The site on this thioredoxin-like fold domain-containing protein from Chitinophaga poses a problem of mixed chemistry. Leucine, isoleucine and aromatic side chains lie beside a proline-rich loop, with acidic and basic groups around them, so a partner must cover greasy surface while accommodating nearby charges. The structures and binding effects described here were all computed, and none was measured experimentally.

The target sequence: MLRPIFNAARDHYQGDPFAPVELVMYSDLHNAACASIYPAIQHLRSMMGNDLKFVLRHYPAPDKHPLSLDAAIATEIAAKYGKFWEMHDIIIENQTRLSRSIFPYLASAIGVDMAFFEEGRKHREVFHKIINDYEGASRNGVDAAPTIFINGKKYNGHLHYASLYKTCRYAITLKEMAF

The starting 77-residue minibinder: MLGYSQEELETKLIPHFKKMRKADPKLKNLTDDVARDLARVVKEHEGPGLPMTMNLMNNGVSHKDAFKVVRFLLDQD

Computed backbone of the complex, before any changes:
């Protein structure tokens, strides 16, 4: 069972908060595998519509991926502007050319004031969120990103669209049988 | 955190590093000198964060253990 459970006020998500399928991904935004699976997740969202909620939680490993913590911080600062997903997406789109100095410019490109962005680096709640996600992942046995949970069960299948879709469709049938 | 002097931060970090070293011998590099340097970095950058994490990792601390120190300082407020 995945802990903490989904909370619309604390979690970053796409789709219907009441969707019968909840896909949680623990992600490192400087990890190429996380960037690689993201298009498949967006394809899944398109095909499943209101049946799928996608939740992203942080699992940065900066000693393996040097800009992972920088990237997580940038998304949480942008989240204060309501632009978590815009920042997430622009980081993924530019993943191969990230540098420590690029993040304020990426923020500006999505409409986040650079001065606000720099001040946001000081806000402890940004680090609280990231550390809470990391510690929660560790308590659930996450030791690498990406790690996916579907309706609270760790996904051990192939990281591509067809396998994810099959698992998500099966999760819907299990909920229908629980009547 | 912003309200603590460097000396106050050292007073919190030095005993905490000692406790961490006792619990895990792999953390022998969390010395008193590392704690003092970390206190300086935290004060200079007005709180725990990326510069603190980078400082710890530059001293040979894994990111996992660096995050534990970040958690400790966040809990002091």
């Amino acid at each position: 069972m995945l802990r903490p459970i989904f909370n619309a006020a604390r979690d970053h998500y796409q789709g219907d908060p009441f969707a019968p399928v909840e896909l949680v991904m623990y992600s490192d935004l400087h990890n190429a595998a996380c960037a690689s699976i993201y298009p498949a997740i967006q394809h899944l969202r398109s095909m499943m519509g209101n049946d799928l909620k996608f939740v992203l939680r942080h699992y940065p490993a900066p000693d393996k991926h040097p800009l992972s913590l920088d990237a997580a911080i940038a998304t949480e600062i942008a989240a204060k502007y309501g632009k978590f997903w815009e920042m997430h997406d622009i980081i993924i789109e530019n993943q191969t050319r990230l540098s420590r100095s690029i993040f304020p410019y990426l923020a500006s490109a999505i409409g986040v004031d650079m001065a606000f962005f720099e001040e946001g680096r000081k806000h402890r709640e940004v680090f609280h969120k990231i550390i809470n996600d990391y510690e929660g992942a560790s308590r659930n046995g996450v030791d690498a990103a990406p790690t996916i949970f579907i309706n609270g069960k760790k996904y051990n299948g192939h990281l591509h669209y067809a396998s994810l879709y099959k698992t998500c469709r099966y999760a819907i049938t299990l909920k229908e049988m629980a009547f | 955190m912003l309200g603590y002097s460097q000396e106050e931060l050292e007073t919190k970090l030095i005993p905490h590093f000692k406790k961490m070293r006792k619990a895990d011998p792999k953390l022998k590099n969390l010395t008193d000198d590392v704690a003092r340097d970390l206190a300086r970095v935290v004060k200079e950058h007005e709180g725990p964060g990326l510069p603190m994490t980078m400082n710890l990792m530059n001293n040979g601390v894994s990111h996992k253990d660096a995050f534990k120190v970040v958690r400790f300082l966040l809990d002091q407020d």

The starting design faced the target mainly with its third and fourth helices. Each mutant was made from, and compared with, the current lead.

The first mutant combined Glu10Ala with Met54Ile and was predicted to bind more tightly. Position 10, in helix 1, had no lasting contact with the target as either residue. In helix 3, Ile54 lay against the target's Arg100, as the methionine had. A branched, less flexible side chain may suit the arginine's aliphatic stem, but the contacts did not explain the gain or assign it to either replacement. Both were carried forward.

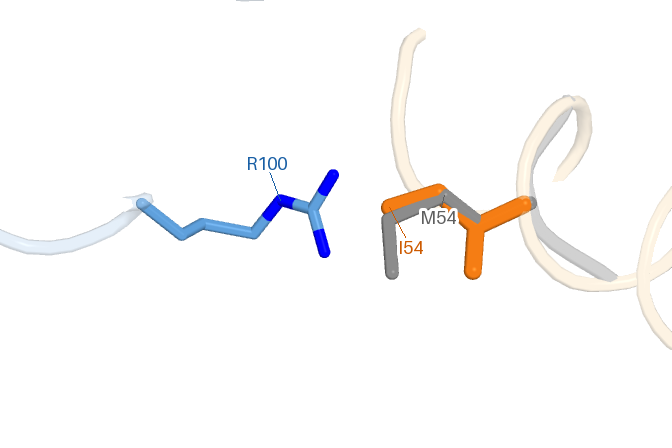
Met54Ile beside the target's Arg100, with the old side chain gray, the new one orange and target residues blue. Each close-up shows one of several predicted models, with close polar atoms joined by dashes; the text follows the consensus of the predictions, so the two can differ.

With Arg71Met, in helix 4, the modelled interaction got much weaker. The arginine had rested on the target's Ile131, hydrogen-bonded to Asn132 and formed a salt bridge with Glu135. Methionine lay against the target's Phe127, His128 and Ile131, but this extra nonpolar contact apparently could not replace the polar bonds. The binder's Phe67 and Val70 also lost some contact.

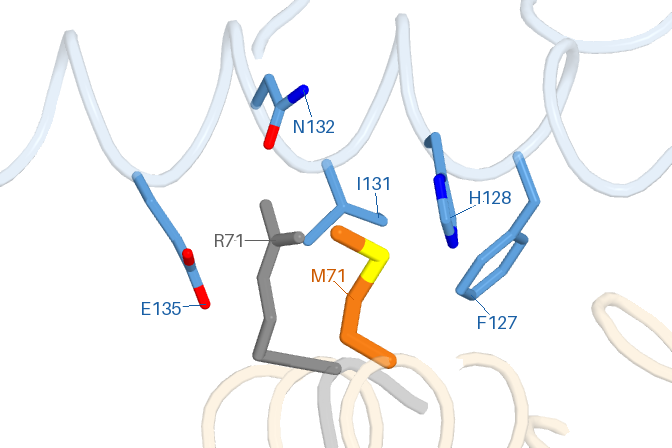
Arg71Met among the target's Phe127, His128, Ile131, Asn132 and Glu135.

Arg40Asp together with His63Leu was computed to be unfavorable. Position 40, in helix 2, stayed out of steady contact. His63, in helix 4, had fitted against the target's Ala61, Pro62, Asp63 and Tyr134, hydrogen-bonding to the last two. Leucine reached Pro60, Pro62 and Tyr134 without those bonds, and the binder's Phe67 slipped off the target's prolines. A poorer fit to this loop was plausible, although an indirect effect of Asp40 could not be excluded.

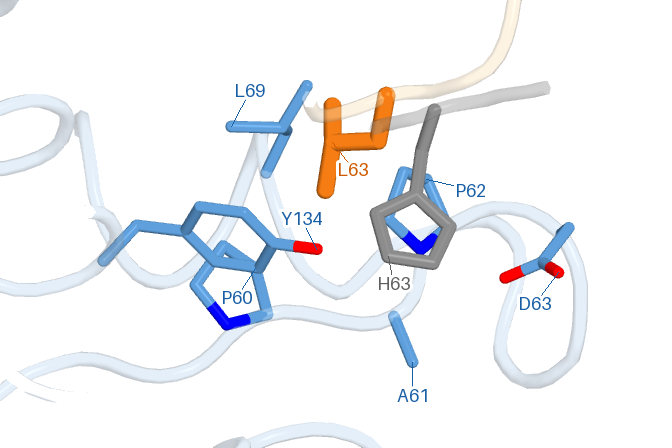
His63Leu with the target's Pro60 to Asp63, Leu69 and Tyr134.

Met1Trp, at the binder's amino terminus, left predicted binding essentially unchanged. Methionine had only grazed the target's Arg124, whereas the indole settled against it, a common pairing for arginine. Meanwhile the binder's Leu50 lost touch with the target's Ile73, perhaps offsetting any benefit. The current lead stood.

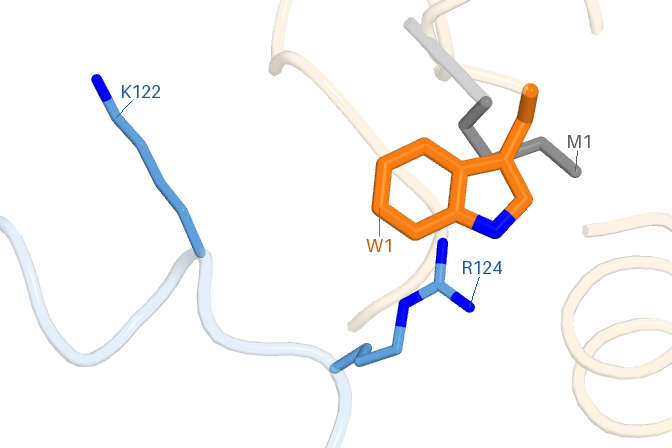
Met1Trp near the target's Lys122 and Arg124.

Val70Ser, in helix 4, was computed to be about neutral and was not kept. Valine had touched the target's Ile131, while the smaller, polar serine lay against Phe127. Nearby contacts reshuffled, with the binder's Arg71 gaining a hydrogen bond to the target's His128 and Leu74 leaving Phe127. The valine's hydrophobic bulk seemed dispensable.

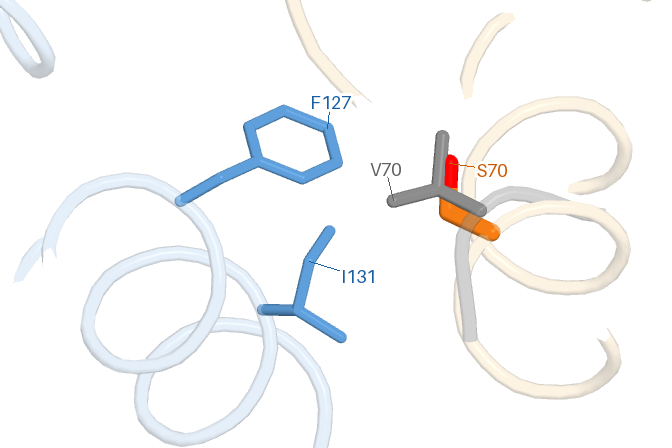
Val70Ser beside the target's Phe127 and Ile131.

For Arg71Lys, the predicted effect was negative. Lysine lay along the target's Ile131 and Glu135, but made neither the hydrogen bond to Asn132 nor the salt bridge. Positive charge alone was apparently insufficient, and the longer reach and broad guanidinium group of arginine probably let it engage both partners.

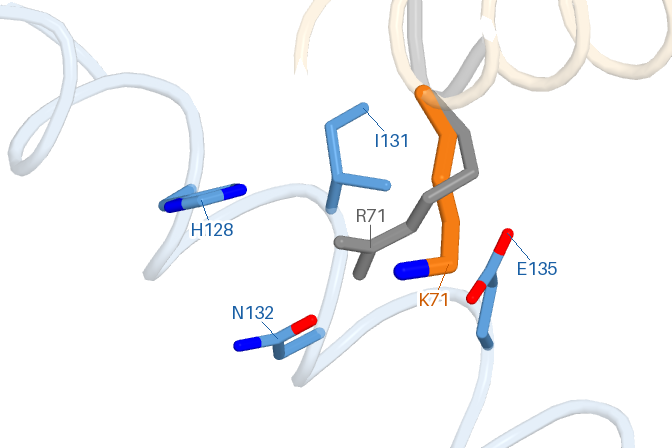
Arg71Lys with the target's His128, Ile131, Asn132 and Glu135.

Leu50Ser, in helix 3, was predicted to diminish binding. Leucine had covered the target's Leu69, Asp70 and Ile73, whereas serine offered only a hydrogen bond to Asp70. That bond, which must compete with water, was probably a poor exchange for burying a hydrophobic patch.

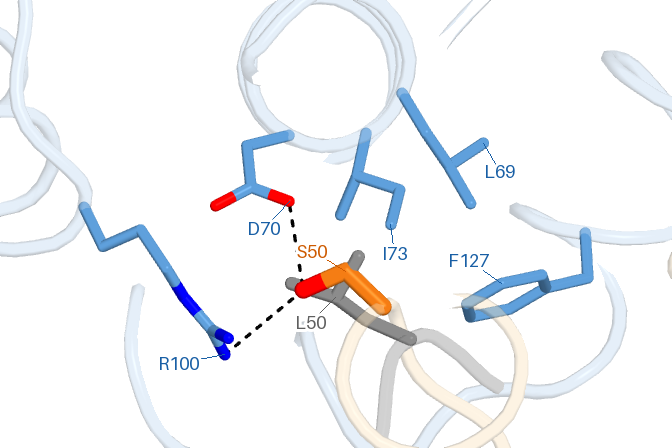
Leu50Ser with the target's Leu69, Asp70, Ile73, Arg100 and Phe127.

The mutant carrying Gly49Leu and Phe67Met was predicted to bind far more weakly. In helix 3, Gly49 had scarcely met the target's Phe127, and leucine now pressed against both Phe127 and Ile73, which the binder's Leu50 no longer reached. In helix 4, Phe67 had spanned the target's Pro60, Pro62, Leu69, Ile131 and Tyr134, and methionine gave up the prolines. Crowding at 49, loss of the ring at 67, or both could have been responsible.

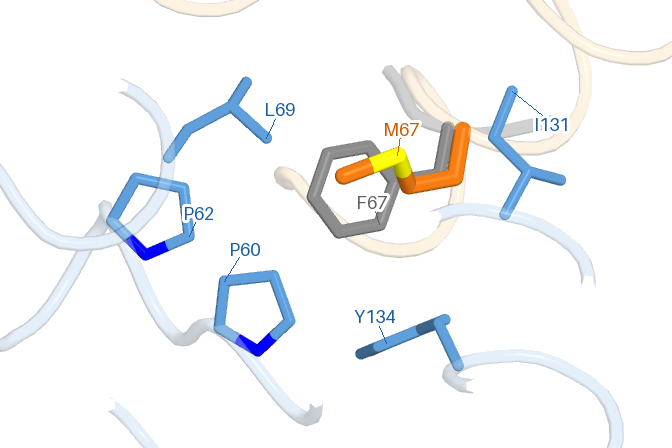
Phe67Met among the target's Pro60, Pro62, Leu69, Ile131 and Tyr134.

Pairing Glu46Lys with Lys64Ile had a strongly negative predicted effect. Glu46, in the loop before helix 3, had formed a salt bridge with the target's Lys122; the new lysine brought a like charge and hardly made contact. In helix 4, Lys64 had lain along the target's Tyr134, which the shorter isoleucine only brushed. The charge reversal was the likelier cause, but it was not tested alone.

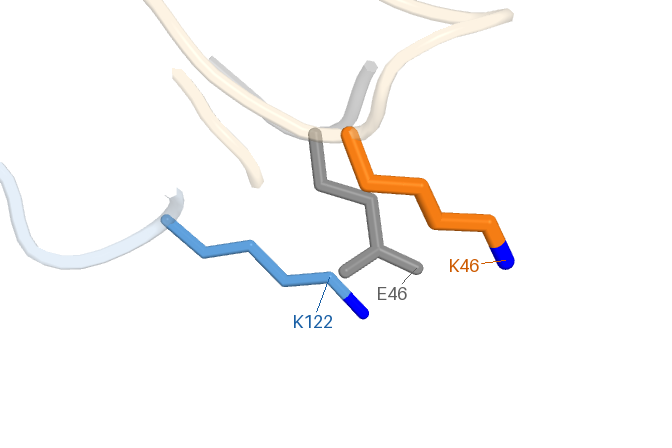
Glu46Lys opposite the target's Lys122.

Pro48Gln, in the same binder loop, was predicted to boost binding. Proline had made no persistent contact, but glutamine reached the target's Arg121 and Lys122. Farther away, the binder's Asp75 gained a hydrogen bond to the target's His128. A longer, neutral polar side chain probably suited this basic edge, and removing proline may have let the loop settle differently. This mutant became the current lead.

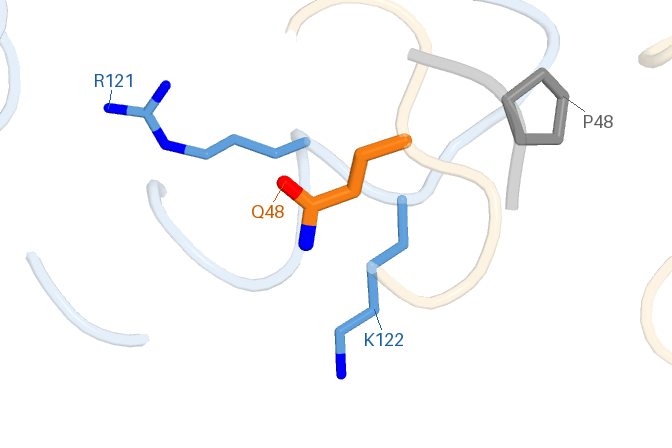
Pro48Gln near the target's Arg121 and Lys122, with the old binder laid onto the new pose.

Lys68Glu, in helix 4, made no appreciable difference to the modelled interaction and was set aside. Lysine had only skimmed the target's Glu135, and glutamate made no steady contact. The position was presumably too peripheral for its charge to matter.

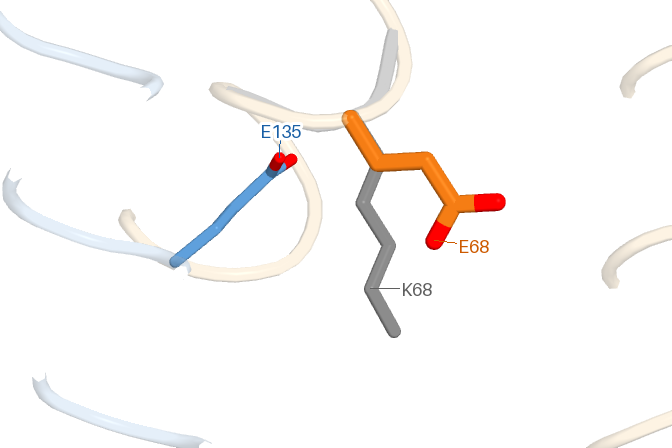
Lys68Glu near the target's Glu135.

When Ser62Thr was combined with Lys64Tyr, the modelled interaction got weaker. In the loop before helix 4, threonine only grazed the target's Asp63, as serine had, and Tyr64 took over the lysine's contact with the target's Tyr134. Elsewhere, the binder's Ile54 left the target's Arg100, and the bond from Asp75 to the target's His128 disappeared. The local contacts explained little, and neither replacement could be singled out.

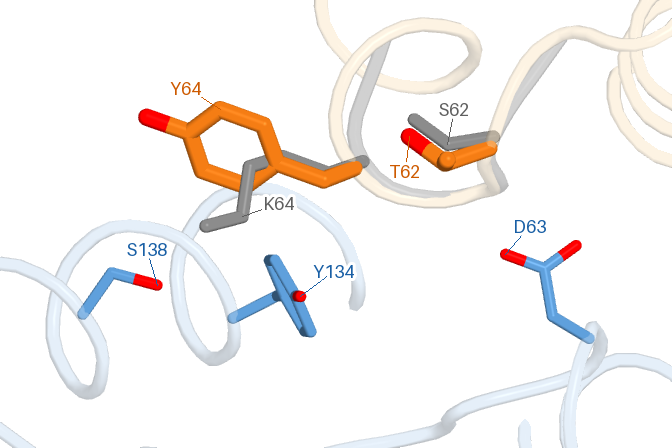
Ser62Thr and Lys64Tyr with the target's Asp63, Tyr134 and Ser138.

Phe67Leu was predicted to bind about as tightly as the current lead, which was retained. Leucine kept the target's Ile131 and Tyr134 and added Phe127, while giving up Pro60, Pro62 and Leu69. An aromatic ring therefore seemed unnecessary here. In hindsight, this cast more suspicion on Gly49Leu, although methionine might simply have fitted less well than leucine.

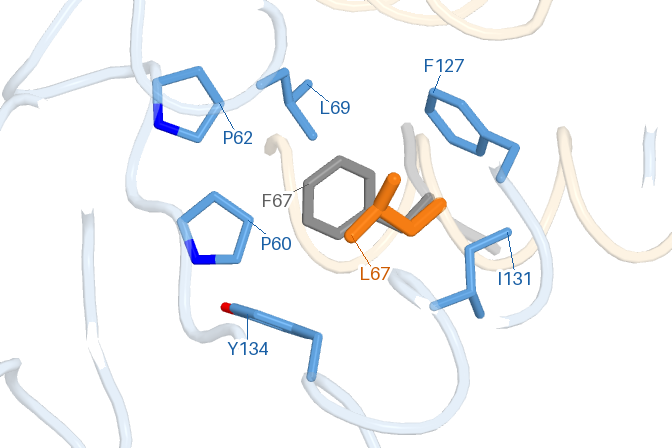
Phe67Leu among the target's Pro60, Pro62, Leu69, Phe127, Ile131 and Tyr134.

The predicted effect of His63Tyr was negligible, and histidine stayed. Tyrosine covered the same target residues, Ala61, Pro62, Asp63 and Tyr134, without the hydrogen bonds. Considered alongside the mutant containing Leu63, this suggested that a flat ring against the loop mattered more than those bonds.

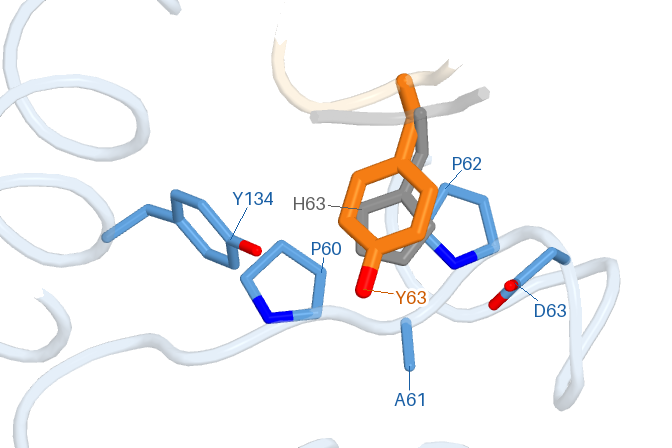
His63Tyr with the target's Pro60 to Asp63 and Tyr134.

Asp77Pro, at the binder's carboxyl terminus, neither boosted nor diminished predicted binding and was not adopted. Aspartate had formed a salt bridge with the target's Arg124, while proline had no lasting partner. An ion pair at a mobile, exposed chain end was probably worth little.

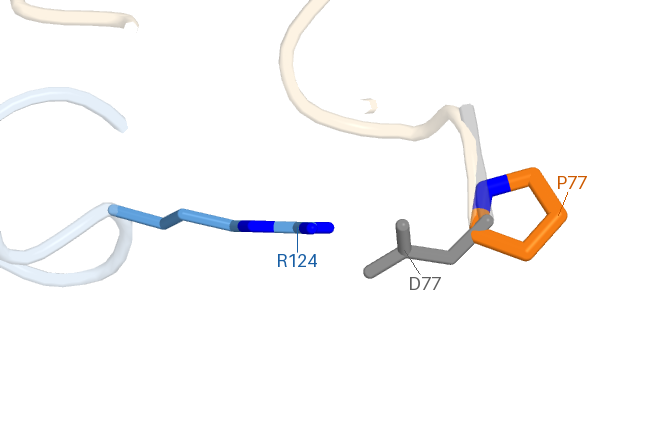
Asp77Pro near the target's Arg124.

With Ile54Leu, the modelled interaction held steady, and the current lead was kept. Leucine made only glancing contact with the target's Arg100, where isoleucine had sat closely. Several neutral mutants had also lost this contact, so it was unlikely to be an anchor.

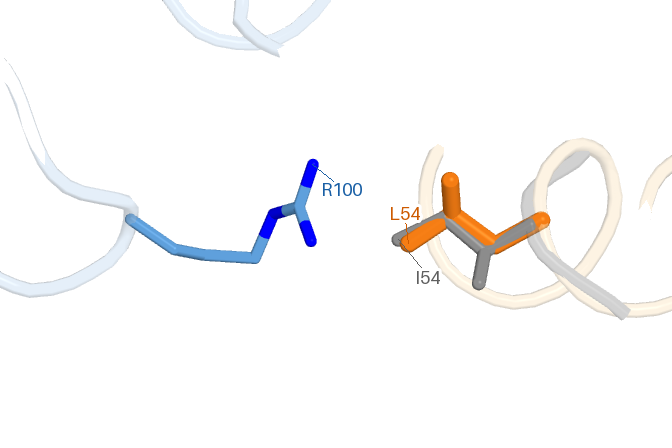
Ile54Leu beside the target's Arg100.

Ser62Asp was computed to be neutral and was not carried forward. Both side chains barely reached the target's Asp63, so the added negative charge probably stayed solvated enough to avoid a penalty.

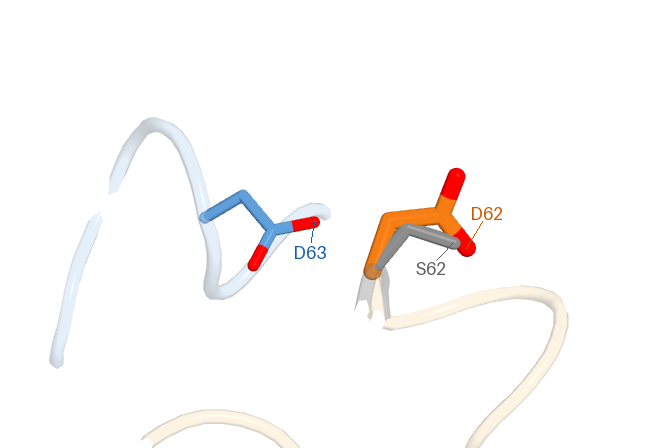
Ser62Asp near the target's Asp63.

The mutant with Gln48Asn and Arg71Glu was predicted to bind more weakly. The shorter asparagine retained the target's Arg121 but lost Lys122. Glu71 still touched the target's Ile131, but lost the bond to Asn132 and placed a negative charge near Glu135. The earlier results at 71 made that replacement the likelier cause, though the two were not separated.

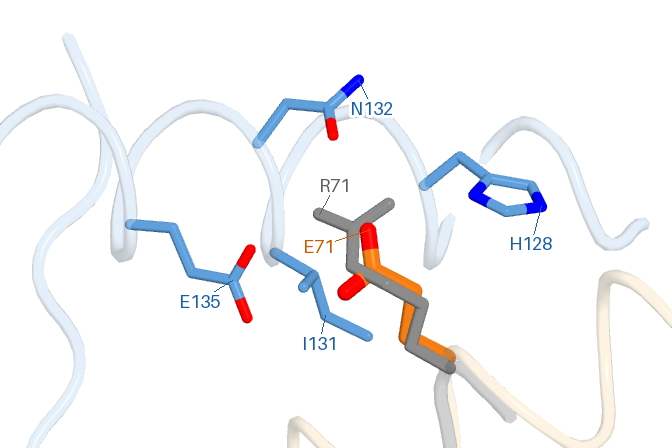
Arg71Glu with the target's His128, Ile131, Asn132 and Glu135.

The best design overall carried Glu10Ala, Met54Ile and Pro48Gln. It was predicted to bind much more tightly than the starting design, with a confidently modelled interface.

Its sequence: MLGYSQEELATKLIPHFKKMRKADPKLKNLTDDVARDLARVVKEHEGQGLPMTINLMNNGVSHKDAFKVVRFLLDQD

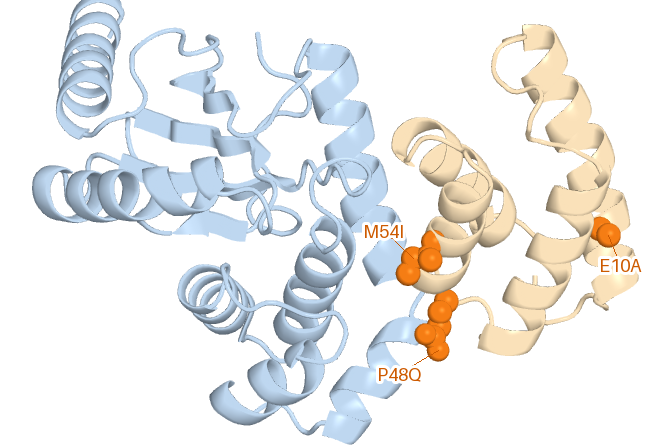
The final complex, with the target pale blue, the binder pale orange and the side chains that differ from the start as orange spheres.

For this target, the predictions favored a hydrophobic center with well-placed polar groups at its edges. The clearest preferences were arginine at binder position 71, reaching the target's Asn132 and Glu135, and leucine at 50, covering the target's Leu69 and Ile73. Glutamine at 48 improved on proline beside the target's Arg121 and Lys122. Position 63 accepted a histidine or tyrosine ring against the target's loop, and 67 accepted phenylalanine or leucine against its Ile131 and Tyr134. Binder positions 1, 54, 62, 68, 70 and 77 each tolerated a replacement.

The predictions argued against exchanging the binder's Arg71, even for lysine, or shrinking Leu50 to a small polar residue. Less certainly, because the evidence came from paired replacements, they favored keeping an acid at 46 opposite the target's Lys122, avoiding bulk at 49 and leaving lysine at 64.